Mutating an antibody Fv against an MSMEG_6728 family protein

The target is an MSMEG_6728 family protein from Actinomycetes, or possibly one domain of it: MQTFLPVPDLRASARALDSKRLGKQRIETLQIMRALTVPGYGWQHHPAVRMWRGYRPAVMAYQRETCDAWTDRGYADTCLEKTEAALALDPEDAAR

The starting antibody Fv, which has no reliably modelled position on the target, is: VH: QVQLVQSGAELKKPGASVKLSCKASGYTLTYNAYSWVKQATGQGLEWIGEILPKRGRTYYNEKFKGRATLTADKSTSTAYMELRSLRSEDSAVYFCAREDFPGDLMIWGTGTTVTVSS VL: DIQMTQSPSSLSASVGDRVTITCKASDHDAEVDAWYQQKPGQAPRLLISGDDFLATGVPSRFSGSGTGKDYTLTISSLQPEDFATYYCQQDLYEVWTFGGGTKVEIK

Backbone model:
Amino acid sequence: MQTFLPVPDLRASARALDSKRLGKQRIETLQIMRALTVPGYGWQHHPAVRMWRGYRPAVMAYQRETCDAWTDRGYADTCLEKTEAALALDPEDAAR
Amino acid sequence: QVQLVQSGAELKKPGASVKLSCKASGYTLTYNAYSWVKQATGQGLEWIGEILPKRGRTYYNEKFKGRATLTADKSTSTAYMELRSLRSEDSAVYFCAREDFPGDLMIWGTGTTVTVSS
Amino acid sequence: DIQMTQSPSSLSASVGDRVTITCKASDHDAEVDAWYQQKPGQAPRLLISGDDFLATGVPSRFSGSGTGKDYTLTISSLQPEDFATYYCQQDLYEVWTFGGGTKVEIK
Repeated sequence: MQTFLPVPDLRASARALDSKRLGKQRIETLQIMRALTVPGYGWQHHPAVRMWRGYRPAVMAYQRETCDAWTDRGYADTCLEKTEAALALDPEDAAR
Repeated sequence: QVQLVQSGAELKKPGASVKLSCKASGYTLTYNAYSWVKQATGQGLEWIGEILPKRGRTYYNEKFKGRATLTADKSTSTAYMELRSLRSEDSAVYFCAREDFPGDLMIWGTGTTVTVSS
Repeated sequence: DIQMTQSPSSLSASVGDRVTITCKASDHDAEVDAWYQQKPGQAPRLLISGDDFLATGVPSRFSGSGTGKDYTLTISSLQPEDFATYYCQQDLYEVWTFGGGTKVEIK
């Protein structure tokens, strides 16, 4: 029940990850957003995608924190802009 | 159906520049990143850089910084790569590729052959 | 800079053989993100993305796996159409790095 998780400290959660896990989380979060917004994409039946359906603002908020943590470690990031672009493909953002 | 149609073969002299095009069909350019990849004859694949067309942000392999320029024209769904100060070692096939889903699915253009000779 | 060392650089095998191609990352934090197939005169084709997702239309005889810095592409029963060069790739740090390639020749 993702909708009933305690409000996590997204910033703290992202910054607790080691660099390899943080890097992969950015990529996976982008994959989830694309699956939620682009018709006919693979993964749209994936359990992780179904768990986040209707919660795209939360996905985007976490992605901002993971990408921010990544760049604060001195790495380049392209996932943030790509995730924002995927969110914009569906003008009906999650209505929550 | 998405296709990446690349410009035709180029024959250039050393010191010249070349600008290659990659036209995307059947979709908008605004949400997909495009990469350019070099393959010299009998050699492996070498990433040149990436452009995110929505804001025009670019990222380059350090080897090509200062000589390669990536641009995009959203109105024509076309990505471009310009390579300046050509040398014989720049003779190669140049591919464009679109990053897509699932898991970084790549759609590749057919490649453009660039030959640099005196 | 991350280096992706592929081995072997070439191999010869018979139809029906199990073929294994390896890719080793120079950085223990890097991992293989994709495998590509390229036939002469053609653009590369995505085979496997992420952990072990076969791209659309890729036969089930292809599989990927990895632990630590060591990643493998396996062709469980080599077919004549599998004669090609294979490349691994990583993009964890936003700089795409390809392995040097493995040319598969059929005896």

All structures and outcomes here are computed, and none is confirmed by experiment. Residues are numbered sequentially along each chain, without an antibody numbering scheme. Each variant is compared with the parent, the best design up to that point.

1. In what direction, if any, would light-chain p.Asp29Phe/p.Glu94Phe move predicted binding? Prediction: Downward. Acidic side chains in CDR-L1 and CDR-L3 give way to aromatic rings. Neither design settles into a dependable pose, so contacts cannot explain the decline. The starting design remains the parent.

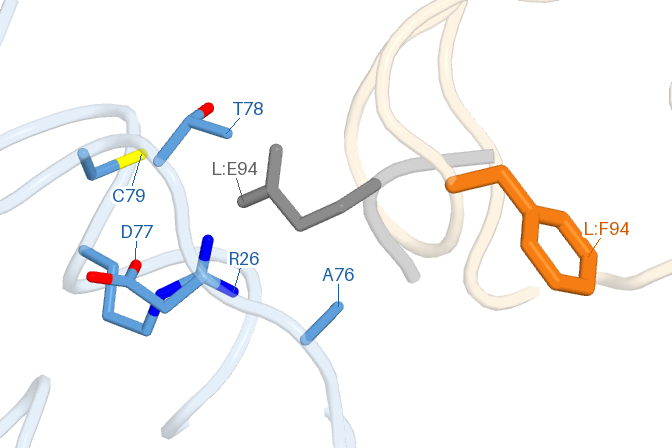
Light-chain p.Glu94Phe near target Arg26, Asp77 and Thr78, with the old side chain gray, the new one orange and target residues blue. Only one of the repeated predictions is pictured each time, with dashes for its possible hydrogen bonds; only those that persist from model to model count as bonds in the text.

2. Is light-chain p.Leu92Asn bad news for predicted binding? Prediction: Yes, it's bad news. A hydrophobic CDR-L3 side chain becomes polar. The placement is uncertain before and after, so no particular contact can be blamed, and the leucine stays.

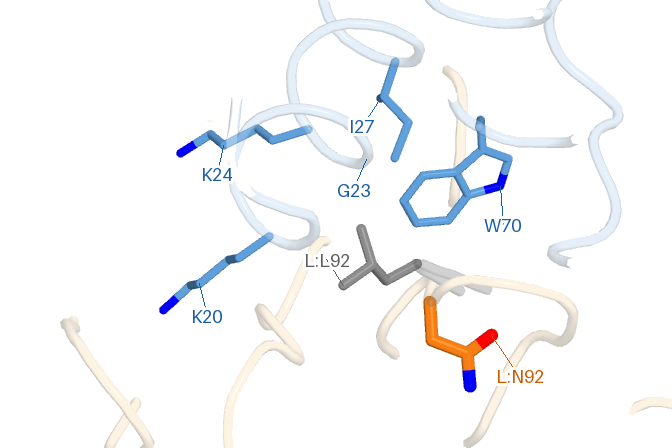
Light-chain p.Leu92Asn near target Gly23, Lys24 and Ile27.

3. Would heavy-chain p.Asn32Phe/p.Pro102Leu be a gain or a loss for predicted binding? Prediction: A gain. A credible pose now emerges. Heavy-chain Phe32 in CDR-H1 rests against target Arg34, while heavy-chain Leu102 in CDR-H3 lies against target Gln31 and Trp43 and makes a backbone hydrogen bond to that glutamine. Added hydrophobic surface plausibly anchors the loops, though neither mutation can be credited alone. This variant becomes the parent.

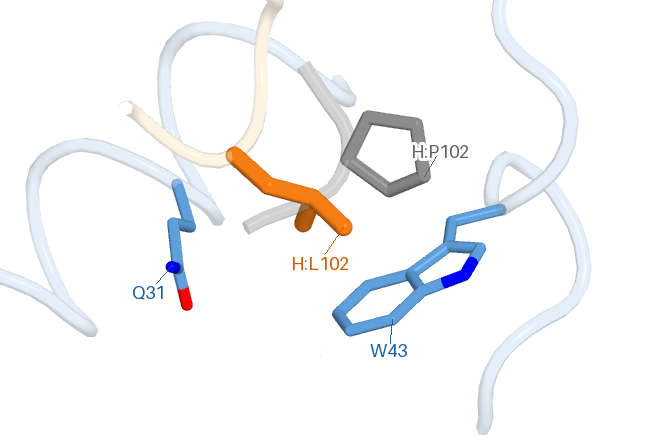
Heavy-chain p.Pro102Leu with target Gln31 and Trp43.

4. Say whether heavy-chain p.Leu52Gly/light-chain p.Leu92Gly raises predicted binding. Prediction: It doesn't; it lowers it sharply. In the parent, heavy-chain Leu52 in CDR-H2 leans on target Glu81 and Lys82. Light-chain Leu92 covers target Gly23 and forms a backbone hydrogen bond to target Arg26. Glycines remove the side chains and loosen the backbone, probably explaining why the pose becomes uncertain again. Both leucines are retained.

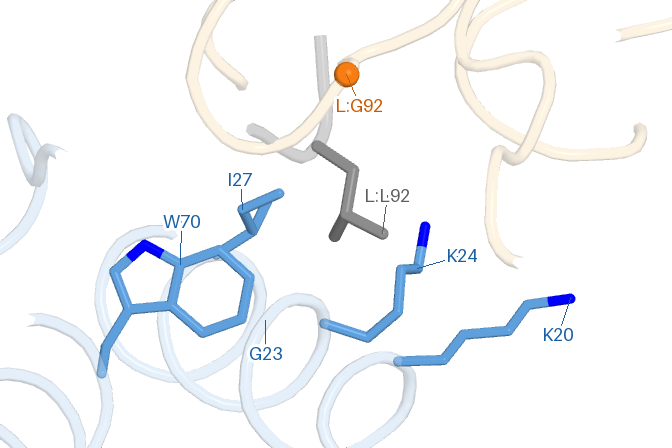
Light-chain p.Leu92Gly laid onto the parent's pose, near target Gly23, Lys24 and Ile27.

5. In what direction, if any, would heavy-chain p.Glu99Trp/light-chain p.Phe53Tyr move predicted binding? Prediction: Steeply downward. Heavy-chain Glu99 in CDR-H3 forms salt bridges with target Arg34 and Lys82, and light-chain Phe53 in CDR-L2 sits against target Trp43. The variant has no dependable pose. Putting a bulky, neutral tryptophan between two positive charges is a likely cause, although the new tyrosine hydroxyl could contribute. The parent stands.

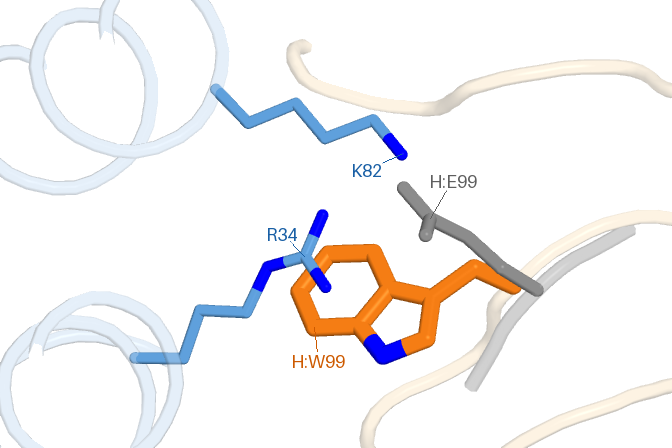
Heavy-chain p.Glu99Trp laid onto the parent's pose, with target Arg34 and Lys82.

6. Is heavy-chain p.Asp100Ala/light-chain p.Glu94Asp bad news for predicted binding? Prediction: No, it's good news. Light-chain Asp94 keeps the glutamate's salt bridge to target Arg26 and its hydrogen bonds to target Thr78. It no longer presses on target Ala76 and Asp77, though the latter's like charge remains close. In CDR-H3, heavy-chain Ala100 loses a backbone hydrogen bond to target Arg34, while heavy-chain Leu102 and Leu105 gain contact with target Gly42 and Tyr41, respectively. The shorter acid or the resettled loop may be responsible. Both mutations carry forward.

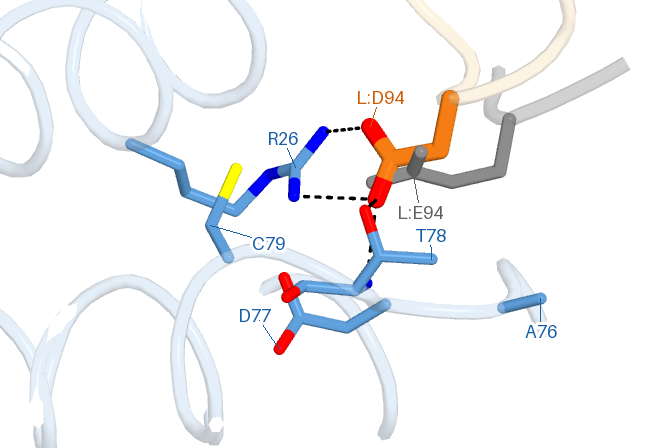
Light-chain p.Glu94Asp with target Arg26, Asp77 and Thr78.

7. Would heavy-chain p.Lys54Tyr be a gain or a loss for predicted binding? Prediction: A gain. The CDR-H2 lysine only grazes target Glu81 and Ala88, whereas tyrosine lies along target Glu81, Glu84, Ala85 and Ala88. The small alanines on this helix probably leave room for a broad ring, which appears more useful here than a flexible positive charge. This variant is the new parent.

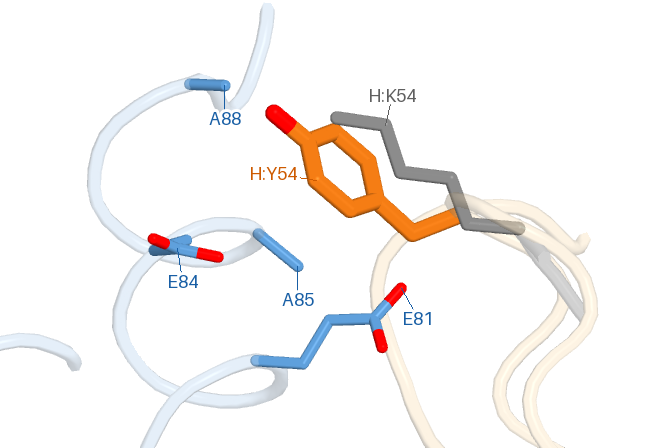
Heavy-chain p.Lys54Tyr with target Glu81, Glu84, Ala85 and Ala88.

8. Say whether heavy-chain p.Arg55Tyr raises predicted binding. Prediction: It doesn't; it lowers it greatly. This CDR-H2 arginine forms a salt bridge with target Glu84 and a backbone hydrogen bond to target Glu81. With tyrosine the pose shifts, and the ring meets target Val38 and Leu89 and hydrogen-bonds to the backbone of target Thr37. Heavy-chain Tyr27 and Phe32 also lose contacts. Arginine seems to help hold the parent's arrangement, and it stays.

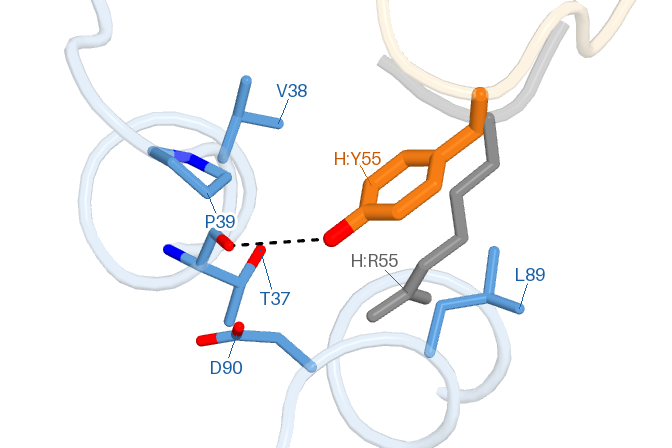
Heavy-chain p.Arg55Tyr near target Thr37, Val38 and Leu89, with the parent laid onto the new pose.

9. In what direction, if any, would heavy-chain p.Ala100Gly/p.Phe101Glu move predicted binding? Prediction: Downward. Both CDR-H3 positions merely brush the target around Tyr41, before and after. Farther away, heavy-chain Tyr54 loses contact with target Glu81 and Glu84. The cost may be indirect, arising from a more flexible, more charged loop. Neither mutation is kept.

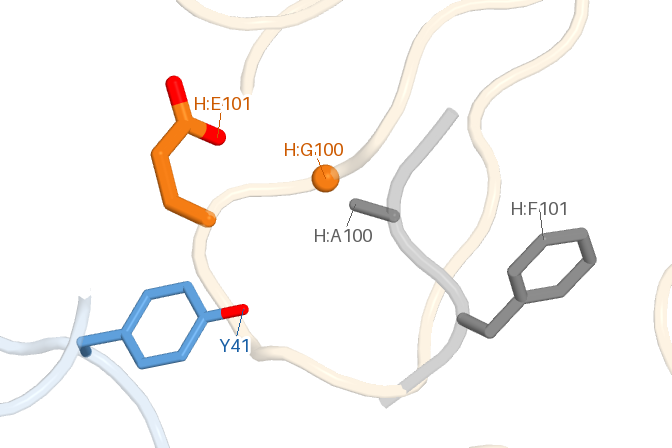
Heavy-chain p.Ala100Gly/p.Phe101Glu near target Tyr41, with the parent laid onto the new pose.

10. Is heavy-chain p.Phe101Glu/p.Gly103Met bad news for predicted binding? Prediction: Yes, it's bad news. The glutamate, like the phenylalanine, scarcely reaches target Tyr41. The methionine finds no consistent partner where glycine skims target Gly42. Heavy-chain Tyr27 loses its hold on target Asp93 and Ala94, but the mutated positions' own contacts explain little. The parent is unchanged.

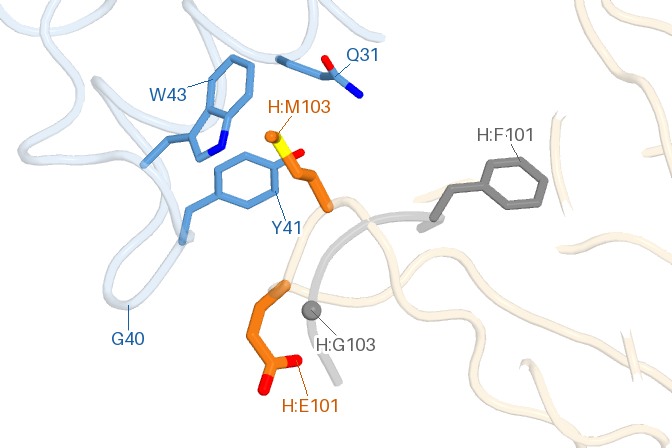
Heavy-chain p.Phe101Glu/p.Gly103Met near target Gln31, Tyr41 and Trp43, with the parent laid onto the new pose.

11. Would heavy-chain p.Glu50Asp/p.Gly103Leu be a gain or a loss for predicted binding? Prediction: A large loss. Heavy-chain Glu50 in CDR-H2 rests on target Thr78 and forms a salt bridge with target Lys82. Aspartate keeps the charge but loses the bridge, apparently for lack of reach. Heavy-chain Leu103 makes no lasting contact, and heavy-chain Arg57 loses its salt bridge to target Glu81. The variant is set aside.

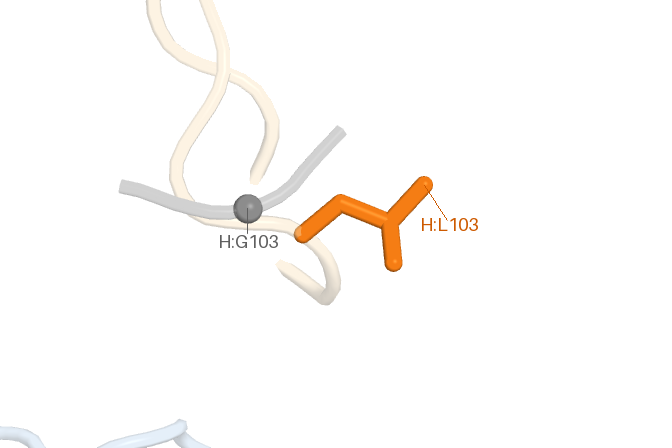
Heavy-chain p.Gly103Leu, with the parent laid onto the new pose and no target residue near enough to draw.

12. Say whether heavy-chain p.Glu50Asn/p.Tyr54Phe raises predicted binding. Prediction: It doesn't; it lowers it markedly. The phenylalanine covers the same target residues as the tyrosine, but the shorter, neutral asparagine loses the salt bridge to target Lys82 and hardly meets target Thr78. As with aspartate, the broken bridge is the likelier cause, though a role for the missing hydroxyl cannot be excluded. The parent stays.

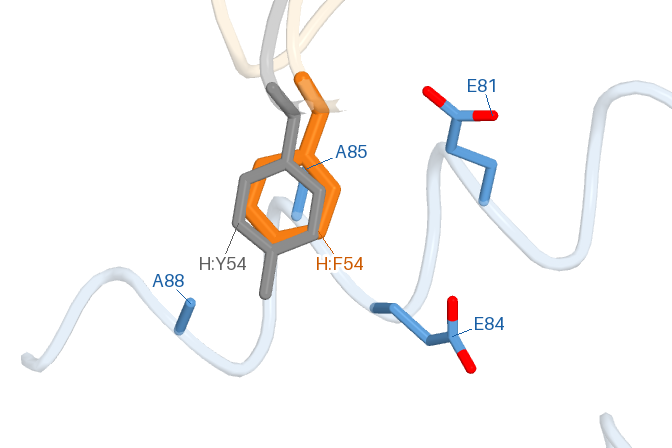
Heavy-chain p.Tyr54Phe with target Glu81, Glu84, Ala85 and Ala88.

13. In what direction, if any, would heavy-chain p.Tyr59His/light-chain p.Asp94Met move predicted binding? Prediction: Far downward. The methionine lies against target Ala76, Asp77 and Thr78, but forfeits the salt bridge to target Arg26 and the hydrogen bonds to the threonine. In CDR-H2, the smaller histidine keeps contact with target Thr78 and loses target Ala76. Nonpolar contact seems a poor substitute for the acid's bonds, although either mutation may contribute. Neither is adopted.

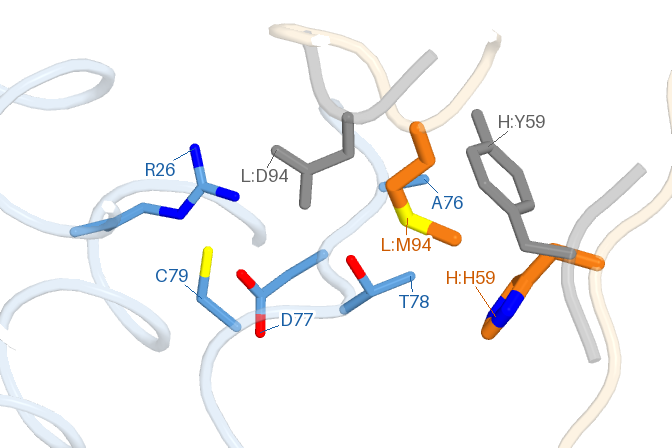
Light-chain p.Asp94Met and heavy-chain p.Tyr59His with target Arg26, Ala76, Asp77 and Thr78.

14. Is heavy-chain p.Phe32Tyr/light-chain p.Tyr93Phe bad news for predicted binding? Prediction: Yes, it's very bad news. The CDR-L3 ring stays against target Trp70 and Tyr75 without its hydroxyl. The pose shifts, however, and the CDR-H1 ring leaves target Arg34 and Val38 for Gly42. Its added hydroxyl may fit the original site poorly, but the two effects cannot be separated. The parent is retained.

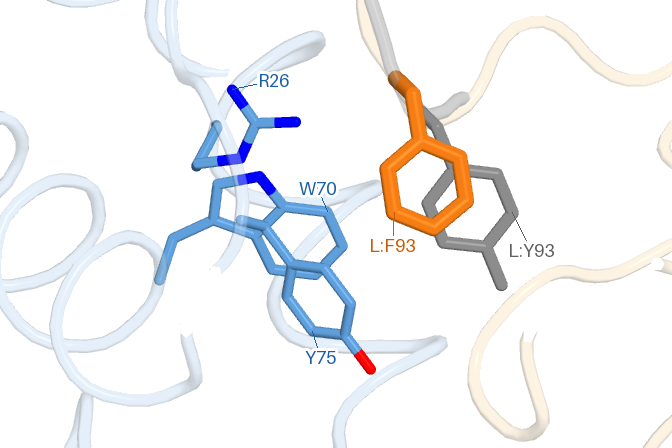
Light-chain p.Tyr93Phe with target Arg26, Trp70 and Tyr75.

15. Would heavy-chain p.Tyr31Arg/p.Arg55Ser be a gain or a loss for predicted binding? Prediction: Neither one. In the parent, heavy-chain Tyr31 in CDR-H1 contacts target Ala85 and Leu89 and hydrogen-bonds to target Asp93. In a shifted pose, its arginine replacement bonds to the backbone at target Gly40 and Gly42. Heavy-chain Ser55 touches target Leu89, with no salt bridge to target Glu84, while heavy-chain Glu50 gains one to target Arg34. The new contacts seem roughly to offset the old, and the parent keeps its place.

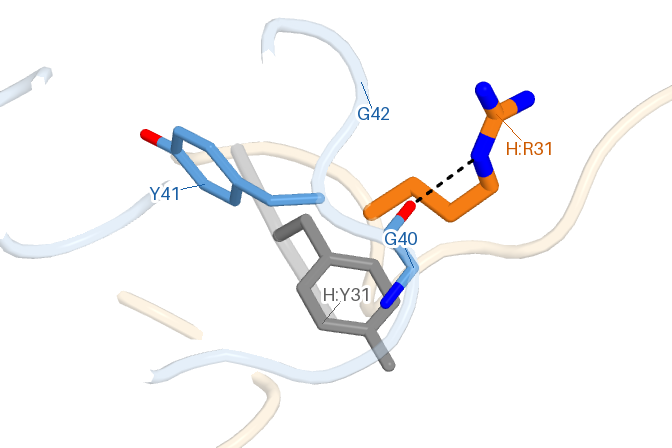
Heavy-chain p.Tyr31Arg near target Gly40, Tyr41 and Gly42, with the parent laid onto the new pose.

16. Say whether heavy-chain p.Tyr27Pro/light-chain p.Asp29Glu raises predicted binding. Prediction: It doesn't; it lowers it substantially. Heavy-chain Tyr27 in CDR-H1 spans target Asp93, Ala94 and Ala95, whereas proline meets only target Arg96. Light-chain Asp29 rests on target Lys20, which the longer glutamate only brushes. Lost surface at both sites, and perhaps proline's backbone constraint, could explain the drop. Both mutations are discarded.

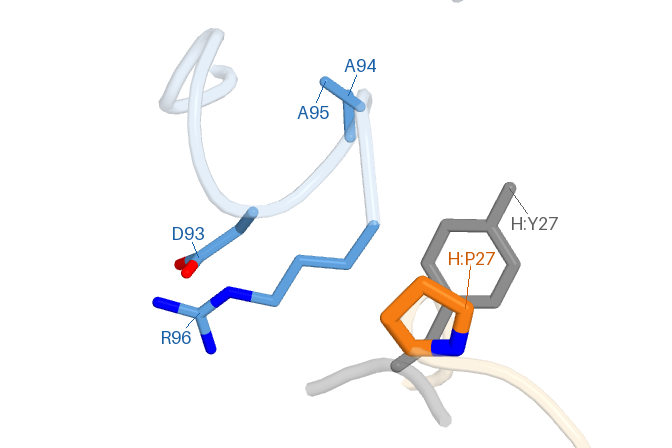
Heavy-chain p.Tyr27Pro with target Asp93, Ala94, Ala95 and Arg96.

17. In what direction, if any, would heavy-chain p.Gly26Arg/p.Glu99Gly move predicted binding? Prediction: Strongly downward. In CDR-H1, arginine adds hydrogen bonds to the backbone of target Ala95 and Arg96, where glycine has no regular partner. Removing heavy-chain Glu99, however, abolishes its salt bridges to target Arg34 and Lys82. Together with the tryptophan variant, this suggests that the acid matters more than new bonds at the target's tail. The parent stands.

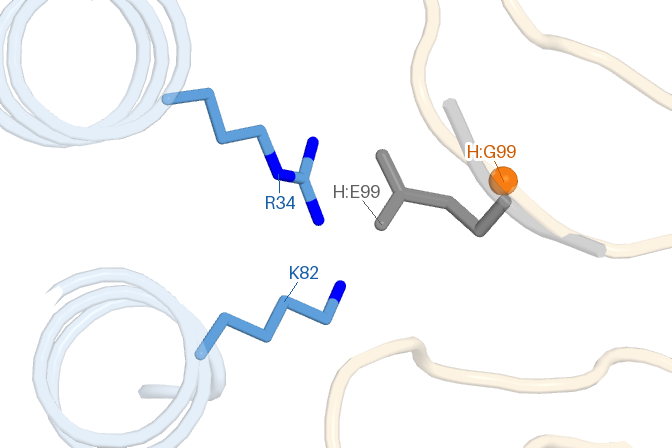
Heavy-chain p.Glu99Gly with target Arg34 and Lys82.

The best design overall is variant 7, carrying heavy-chain p.Asn32Phe/p.Asp100Ala/p.Pro102Leu/p.Lys54Tyr and light-chain p.Glu94Asp. Its predicted binding is far better than the starting design's, with moderate confidence in the modelled interface: VH: QVQLVQSGAELKKPGASVKLSCKASGYTLTYFAYSWVKQATGQGLEWIGEILPYRGRTYYNEKFKGRATLTADKSTSTAYMELRSLRSEDSAVYFCAREAFLGDLMIWGTGTTVTVSS VL: DIQMTQSPSSLSASVGDRVTITCKASDHDAEVDAWYQQKPGQAPRLLISGDDFLATGVPSRFSGSGTGKDYTLTISSLQPEDFATYYCQQDLYDVWTFGGGTKVEIK

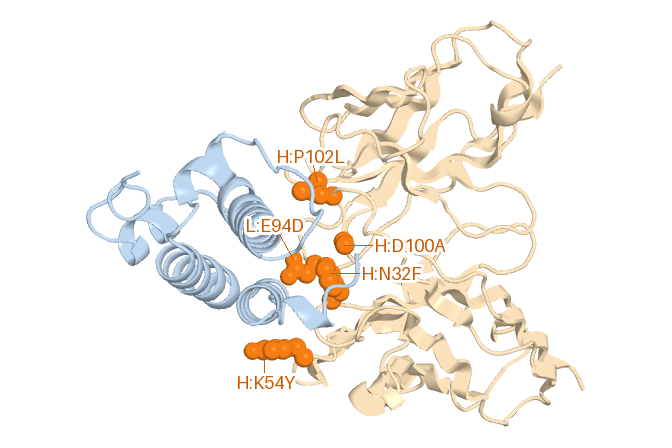
The final complex, with the target pale blue, the binder pale orange and side chains that differ from the start as orange spheres.

Against this target, the predictions favor acids placed to reach its positive charges: heavy-chain Glu99 between target Arg34 and Lys82, the long heavy-chain Glu50 at target Lys82, and light-chain Asp94 at target Arg26 and Thr78. Heavy-chain Arg55 and Arg57 supply the opposite charge to target Glu84 and Glu81 in this pose.

They also favor rings and leucines around those pairs. Heavy-chain Tyr54, the only improvement tested alone, covers the target helix from Glu81 to Ala88 alongside heavy-chain Leu52. Heavy-chain Phe32 suits target Arg34 and Val38, heavy-chain Leu102 suits target Gln31 and Trp43, and light-chain Leu92 suits target Gly23. Heavy-chain Tyr27, Tyr31 and Tyr59 and light-chain Tyr93 extend the contact surface.

The predictions disfavor shortening or neutralizing the two heavy-chain glutamates, replacing light-chain Asp94 with a hydrophobic residue, stripping the contacting leucines, and introducing a ring at heavy-chain 55, an acid at heavy-chain 101 or bulk at heavy-chain 103. Most of these mutations come in pairs, so their individual costs remain inferences.